# A helical minibinder meets an AbiEii-family toxin

The starting design is an 85-residue minibinder that lays two helices against its target, a nucleotidyl transferase of the AbiEii/AbiGii toxin family from unclassified Bdellovibrionales. All structures and binding changes here are computed, not measured.

Target sequence: MDKAKVDKILRELSQNIGGDWVLLGGTLVQLQYNGERATEDIDLAFIKHPSLSKDATQNQLFQFTLKHLGMGPEFINLSVEFFLHRFAGWEAELILLQTGPKGRIFRPSLSLFCALKAERGSELDANDVLSAIRNESATNLDYSKIKKWLPPEKQVWLEQLVQKASK

Starting binder: MSILEILQIIKPYLYIFIYFVRELLDDVREEKKKAKKNGDDDDEVEEKEAIIKILKEIIKVLSILAYFVFQLIFKLEEIEEEISQ

In silico complex, binder last:
């Protein structure tokens, strides 16, 4: 799935599904950080809806996926929400990505994105962080928040990637 | 324990499990990419492709289950709201 198709699907989402959502995962890396890895699904986390419950809004997303996109329920992955809510103050780290008639799609700040990747800290996560830092700049990292969110060994992991990105 | 309570307990564990299977899928995709780049033999690349196919099917089944769980929760909450009217 290429960048243009991801962008089109996100526009259709914000046109047809209400509420506020956060884009994460491989589609975010491809869209914002010029990542080369292929993506076959979209990672979204629910934030809020002005009038519908979380469950009702997520059900509308499933119906949109099945009926409008013609894709299976595996196409839009909601599991990342659990890990997002673990970072205190995460709501303030959201940056508006796309506005439609019904909904809004956000992305994480560089700090929140790197913290999410550092939780697992795999080689794939390291490559995603390098791509993000090289495209957005290490000066956008809020080290006071990273210090609060991550244990020391994960802070070292991130610092090594910041140094690597400067080469 | 009510059916709704059971479903609300299952929901977060189902999402955590889907997350870990997707992370494993991404790791195996990178291993396959490295094996091809390093010129590793065709048997190793084929083995990783087979694992990728299995993980995709597991994710599909789990995602269908998650969809069903959401449908049940939504319907049960709707029924409870109507009764309280």
């Amino acid at each position: 799935m290429d960048k243009a198709k991801v962008d089109k699907i996100l526009r259709e989402l914000s046109q047809n599904i209400g509420g506020d959502w956060v884009l994460l995962g491989g589609t975010l890396v491809q869209l914002q950080y010029n990542g080369e890895r292929a993506t076959e699904d979209i990672d979204l986390a629910f934030i809020k809806h002005p009038s519908l419950s979380k469950d009702a809004t997520q059900n509308q997303l499933f119906q949109f996926t099945l009926k409008h996109l013609g894709m299976g329920p595996e196409f839009i992955n909601l599991s990342v929400e659990f890990f997002l809510h673990r970072f205190a103050g995460w709501e303030a780290e959201l940056i508006l990505l796309q506005t439609g008639p019904k909904g809004r799609i956000f992305r994480p700040s560089l700090s929140l994105f790197c913290a999410l990747k550092a939780e697992r800290g795999s080689e794939l996560d390291a490559n995603d962080v390098l791509s993000a830092i090289r495209n957005e700049s290490a000066t956008n990292l809020d080290y006071s928040k990273i210090k609060k969110w991550l244990p020391p060994e994960k802070q070292v992991w991130l610092e090594q990637l910041v140094q690597k990105a400067s080469k | 324990m009510s059916i709704l309570e059971i479903l609300q307990i299952i929901k977060p564990y189902l999402y955590i499990f889907i997350y870990f299977v997707r992370e494993l899928l991404d790791d195996v995709r990178e291993e396959k990419k490295k094996a091809k780049k390093n010129g590793d033999d065709d048997d190793e690349v084929e083995e990783k492709e087979a694992i990728i196919k299995i993980l995709k099917e597991i994710i599909k089944v789990l995602s269908i289950l998650a969809y069903f769980v959401f449908q049940l929760i939504f319907k049960l909450e709707e029924i409870e709201e109507e009764i309280s009217q």

On binder helix 1, Tyr15, Ile16 and Tyr19 cover a largely hydrophobic patch formed by target Leu78, Ser79, Phe82 and Phe83. Further along, charged side chains pair with target Glu40, Asp41, Arg120 and Glu123. Helix 2 sets Tyr67 and Phe70 against target Phe62 and its neighbors.

Each mutant is made from, and compared with, the best design so far, called the template. Mutations are always in the binder.

## Along the two helices

Q: True or false: the Ile59Met mutant is predicted to bind less tightly than the starting design.

A: False; it is predicted to bind far more tightly, and becomes the template. On helix 2, Ile59 only grazes target Glu74, while the longer, more flexible methionine also brushes target Asn77. Elsewhere, binder Arg22 trades its contacts with target Glu74 and Asn77 for a salt bridge to target Asp43. Methionine's own light contacts do not explain so large a gain, which may reflect a wider resettling.

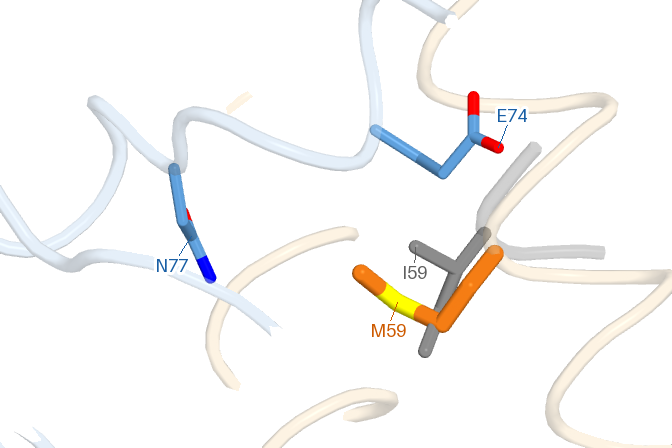
Ile59Met beside target Glu74 and Asn77, with the old side chain gray, the new one orange and target residues blue. Only one of the repeated predictions is pictured each time, with dashes for its possible hydrogen bonds; some don't hold up in repeat predictions, and the text doesn't count them.

Q: True or false: a mutant combining Leu24Val, Glu30Arg and Phe70Met would outperform the template.

A: False, the two are predicted to tie, so the template stays. On helix 1, Val24 loses a faint contact with target Arg120, and Arg30 only skims target Leu124. On helix 2, Met70 keeps target Phe62 but lets go of target Asp55, Gln58 and Asn59. New polar contacts from binder Lys11 may compensate.

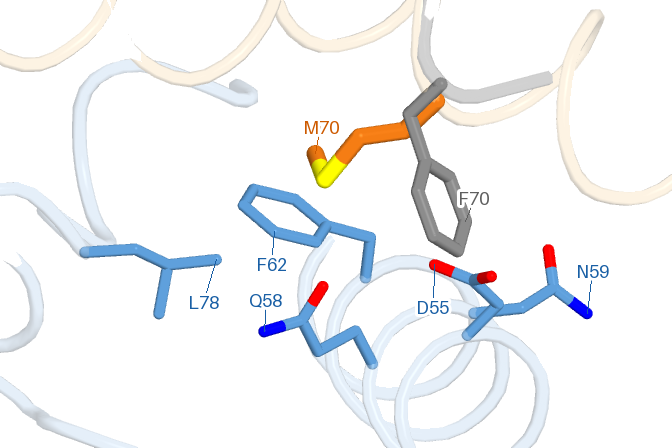
Phe70Met with target Asp55, Gln58, Asn59, Phe62 and Leu78.

## Helix 1, from target Phe83 to Leu124

Q: Assuming the Tyr19Ala mutant were built, would it beat the template?

A: Probably not; it is predicted to fall far short. Alanine still touches target Phe83, but a methyl group offers much less surface than an aromatic ring, a likely reason for the loss.

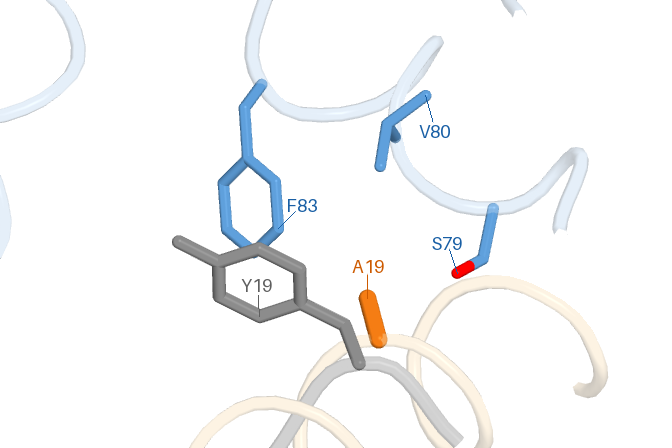
Tyr19Ala with target Ser79, Val80 and Phe83.

Q: True or false: Glu30Phe strengthens predicted binding.

A: True, modelled binding improves, and Phe30 joins the template. The glutamate rests on target Leu124 alone, whereas the ring spreads across target Glu123, Leu124 and Asn127. It plausibly buries the leucine better while removing a negative charge near an acidic neighbor. Binder Asp27 also gains a hydrogen bond to target Ser122.

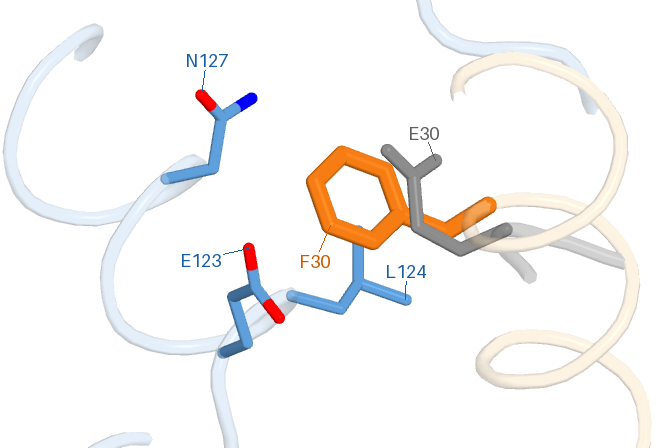
Glu30Phe with target Glu123, Leu124 and Asn127.

Q: Would swapping the template for the Glu23His mutant improve our binder?

A: No, it is predicted to be a lateral change, and is not kept. Histidine still leans on target Arg120, but gives up both the salt bridge to it and a like-charge encounter with target Asp125. The lost attraction and lost repulsion may cancel.

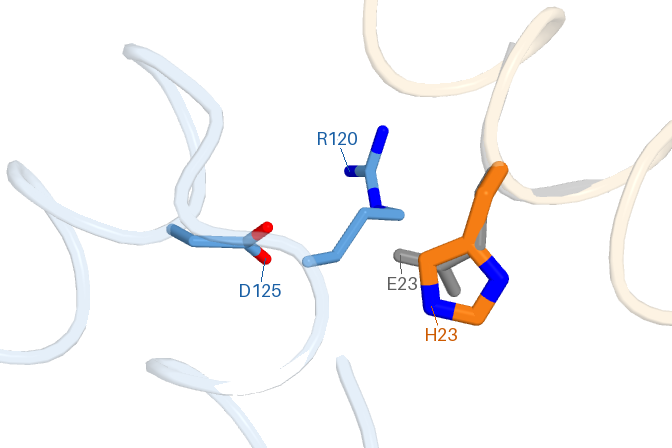
Glu23His with target Arg120 and Asp125.

Q: Does Ile16Glu impair binding?

A: Yes, predicted binding is severely impaired. In this template Ile16 lies against target Phe83, and glutamate does too. The likely trouble is chemical: a carboxylate pressed against a hydrophobic ring sheds water without gaining a polar partner.

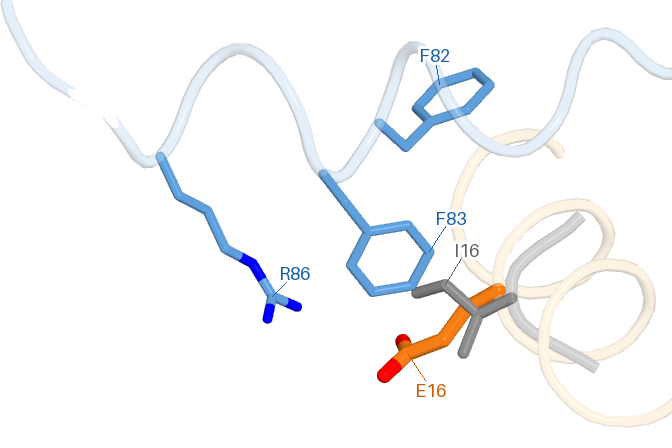
Ile16Glu with target Phe82, Phe83 and Arg86.

## The aromatic patch and its charged flanks

Q: True or false: the mutant carrying Tyr19Ala, Arg22Lys and Glu77Lys is expected to bind less tightly than the template.

A: False; computed binding is roughly equal, and the template stands. Ala19 keeps target Phe83 but loses target Val80, while Lys22 preserves the salt bridges to target Asp41 and Asp43. On helix 2, Lys77 turns a repulsion with target Asp55 into a salt bridge. That could offset Tyr19Ala, so costly alone in an earlier template, but Glu77Lys is not tested separately.

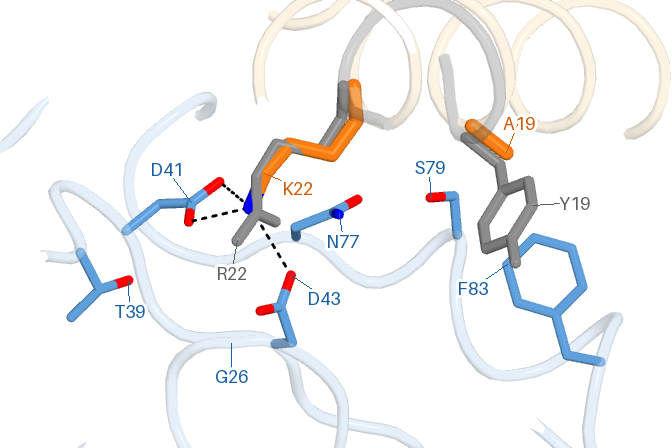
Arg22Lys and Tyr19Ala with target Gly26, Thr39, Asp41, Asp43, Asn77, Ser79 and Phe83.

Q: True or false: the Phe20Tyr mutant would outperform the template.

A: False, the prediction is a tie, and Phe20 stays. This helix 1 phenylalanine has no lasting contact with the target, whereas tyrosine reaches target Phe83. An added contact need not bring an advantage.

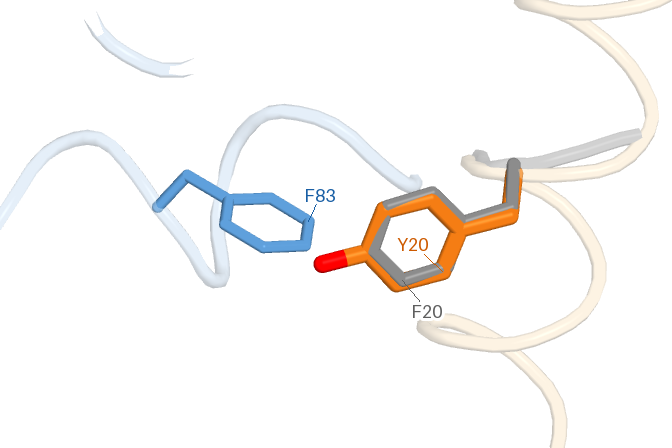
Phe20Tyr with target Phe83.

Q: If a mutant with Ile16Lys, Phe30Glu and Lys60Arg were built, would it beat the template?

A: Probably not; it is expected to bind far more weakly. Lys16 leaves target Phe83, and Glu30 retains only a glancing touch on target Leu124. On helix 2, Arg60 sits more closely against target Glu74, apparently too little to compensate. The blame cannot be divided, though both hydrophobic losses fit the earlier single mutations at positions 16 and 30.

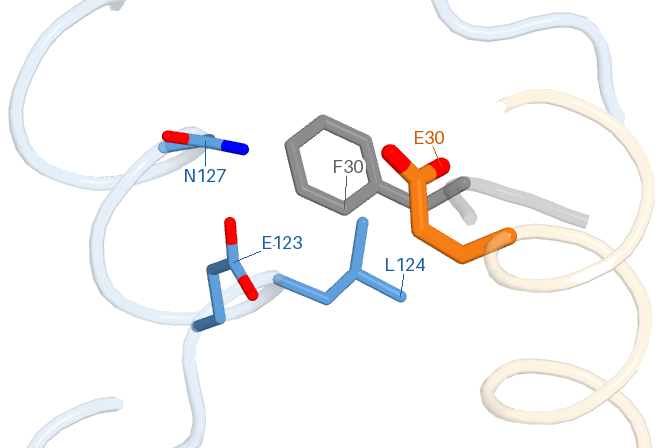
Phe30Glu with target Glu123, Leu124 and Asn127.

## Around target Arg120 and the acidic loop

Q: True or false: Glu23Asp, Asp27Gly and Phe70Asn together strengthen binding.

A: False; predicted binding is essentially unchanged, and none is kept. Asp23 holds the salt bridge to target Arg120 while avoiding target Asp125. Gly27 forfeits polar links to target Arg120 and Ser122, and Asn70 retains only target Phe62. New contacts elsewhere, including a salt bridge from binder Asp26 to target Arg37, may balance the losses.

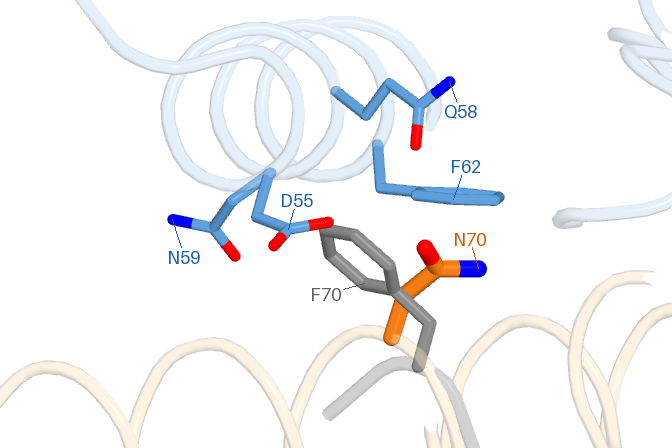
Phe70Asn with target Asp55, Gln58, Asn59 and Phe62.

Q: Would trading the template for a mutant with Pro12Tyr, Glu23His and Glu81Lys improve our binder?

A: Yes, it is a predicted improvement, and all three mutations carry forward. Tyr12 meets target Phe82 as proline did, but offers an aromatic face and may suit helix 1 better. His23 again touches target Arg120 without a salt bridge. Position 81, on helix 2, makes no stable target contact either way, though its charge reversal could act at a distance. Since Glu23His alone ties, the gain probably involves one or both of the others.

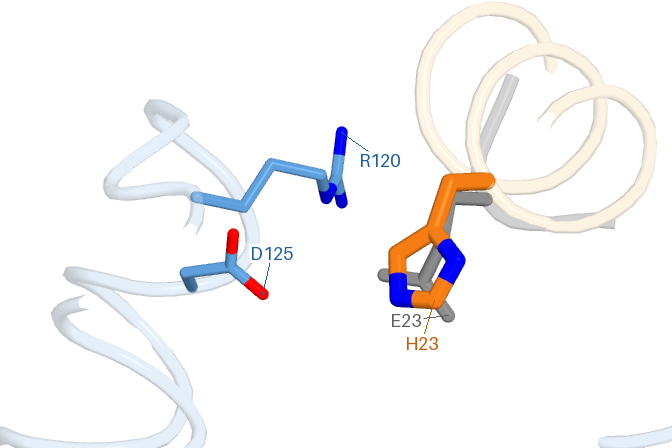
Glu23His with target Arg120 and Asp125.

Q: Does combining Asp26Lys, Asp27Glu and Arg29Val impair binding?

A: Yes, modelled binding suffers. Where Asp26 only brushes target Leu124, Lys26 pairs with target Asp43 but also approaches the positive target Arg37. Glu27 keeps the hydrogen bond to target Ser122 but drops the salt bridge to target Arg120, and Val29 abandons target Glu40. Together, these helix 1 changes seem to cost more than the new pair returns.

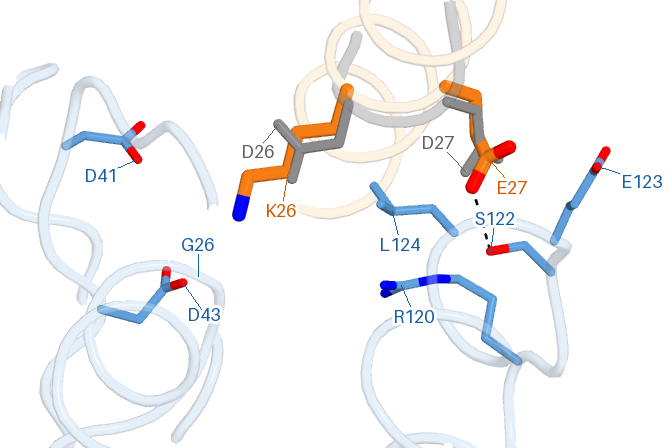
Asp27Glu and Asp26Lys with target Gly26, Asp41, Asp43, Arg120, Ser122, Glu123 and Leu124.

## The middle of helix 1

Q: True or false: the Arg22Lys mutant is predicted to bind less tightly than the template.

A: False; the predictions are about equal, and arginine stays. Arg22 bridges target Asp41 and Asp43, while lysine here engages only the first. The link to target Asp43 appears dispensable.

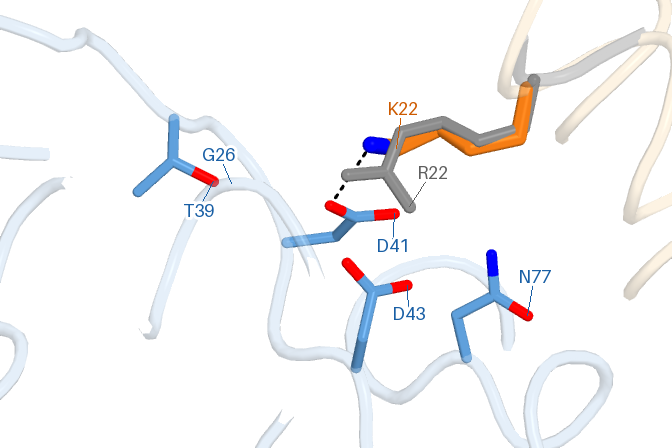
Arg22Lys with target Gly26, Thr39, Asp41, Asp43 and Asn77.

Q: True or false: the Tyr19Gly mutant would outperform the template.

A: False, it is predicted to underperform. Tyr19 covers target Ser79, Val80 and Phe83, a surface that glycine hardly reaches. Binder Ile16 and Ile18 lose their packing too, suggesting that the ring helps seat this whole stretch. Glycine may also loosen the helix.

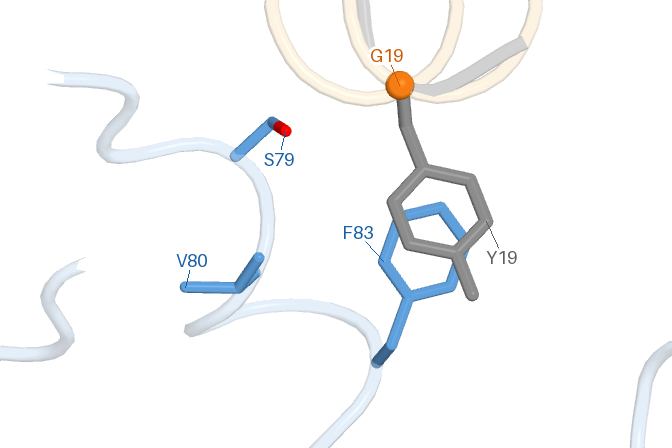
Tyr19Gly with target Ser79, Val80 and Phe83.

Q: Assuming the Arg22Gly mutant were built, would it beat the template?

A: Probably not; they are expected to be even, so the template is unchanged. The salt bridges to target Asp41 and Asp43 vanish, while binder Lys60 gains contact with target Glu74 and binder Tyr67 hydrogen-bonds to target Gln63. Those gains may compensate, or the bridges may barely repay the cost of stripping water from their charges.

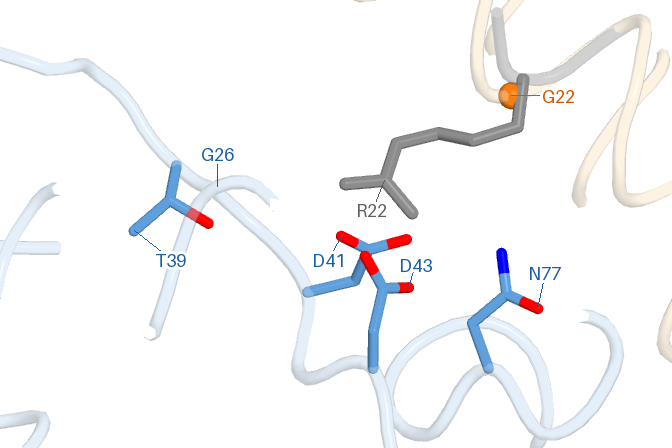
Arg22Gly with target Gly26, Thr39, Asp41, Asp43 and Asn77.

Q: True or false: Ile18His strengthens binding.

A: False; predicted binding gets weaker. Isoleucine nestles against target Ser79, whereas histidine instead contacts target Asn77 and forms a hydrogen bond to it. The new bond apparently does not replace the lost packing.

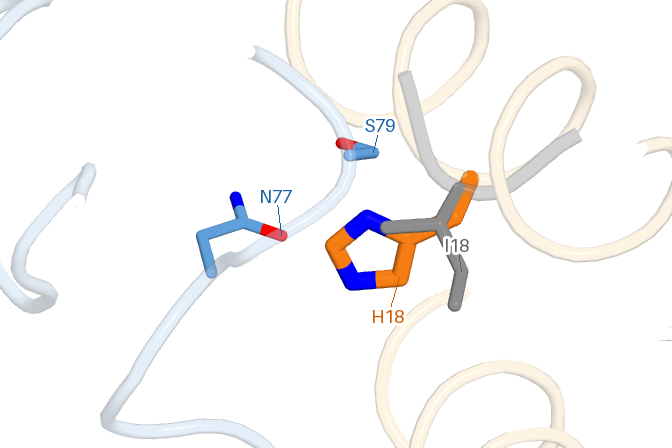
Ile18His with target Asn77 and Ser79.

## The interface as a whole

The best design carries Pro12Tyr, Glu23His, Glu30Phe, Ile59Met and Glu81Lys. It is predicted to bind far better than the start, and its interface is modelled with confidence.

Final binder: MSILEILQIIKYYLYIFIYFVRHLLDDVRFEKKKAKKNGDDDDEVEEKEAIIKILKEIMKVLSILAYFVFQLIFKLEEIEKEISQ

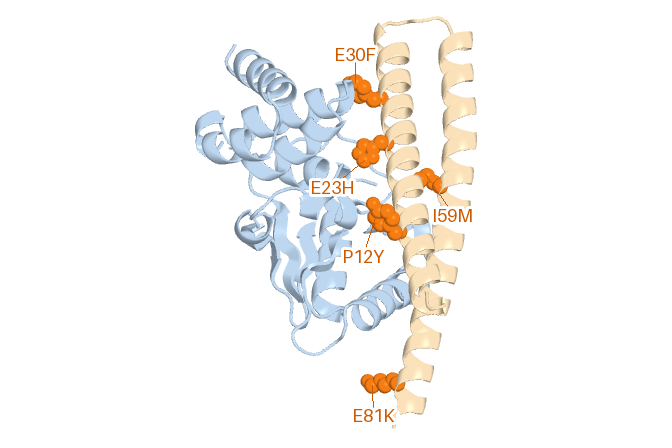
The final complex, with the target pale blue, the binder pale orange and side chains that differ from the start as orange spheres.

The predictions favor bulky hydrophobic side chains along helix 1. Binder Tyr12, Tyr15, Ile16, Ile18 and Tyr19 cover the target from Leu78 to Phe83, with single mutations supporting the last three, and binder Phe30 adds an aromatic contact around target Leu124. On helix 2, methionine is preferred to isoleucine at position 59. Binder Tyr67, Phe70 and Phe74 supply further packing, although smaller residues at 70 are tolerated in combination and the other two are untested.

The modelled charge pairs are more negotiable. Binder positions 22 and 23 can each give up their salt bridges, and a lysine at 77, facing target Asp55, is a plausible but unproven option. The predictions argue against putting a charge at 16, placing histidine at 18, shrinking Tyr19 on its own, returning glutamate to 30, or disrupting the charge pattern at 26, 27 and 29 all at once.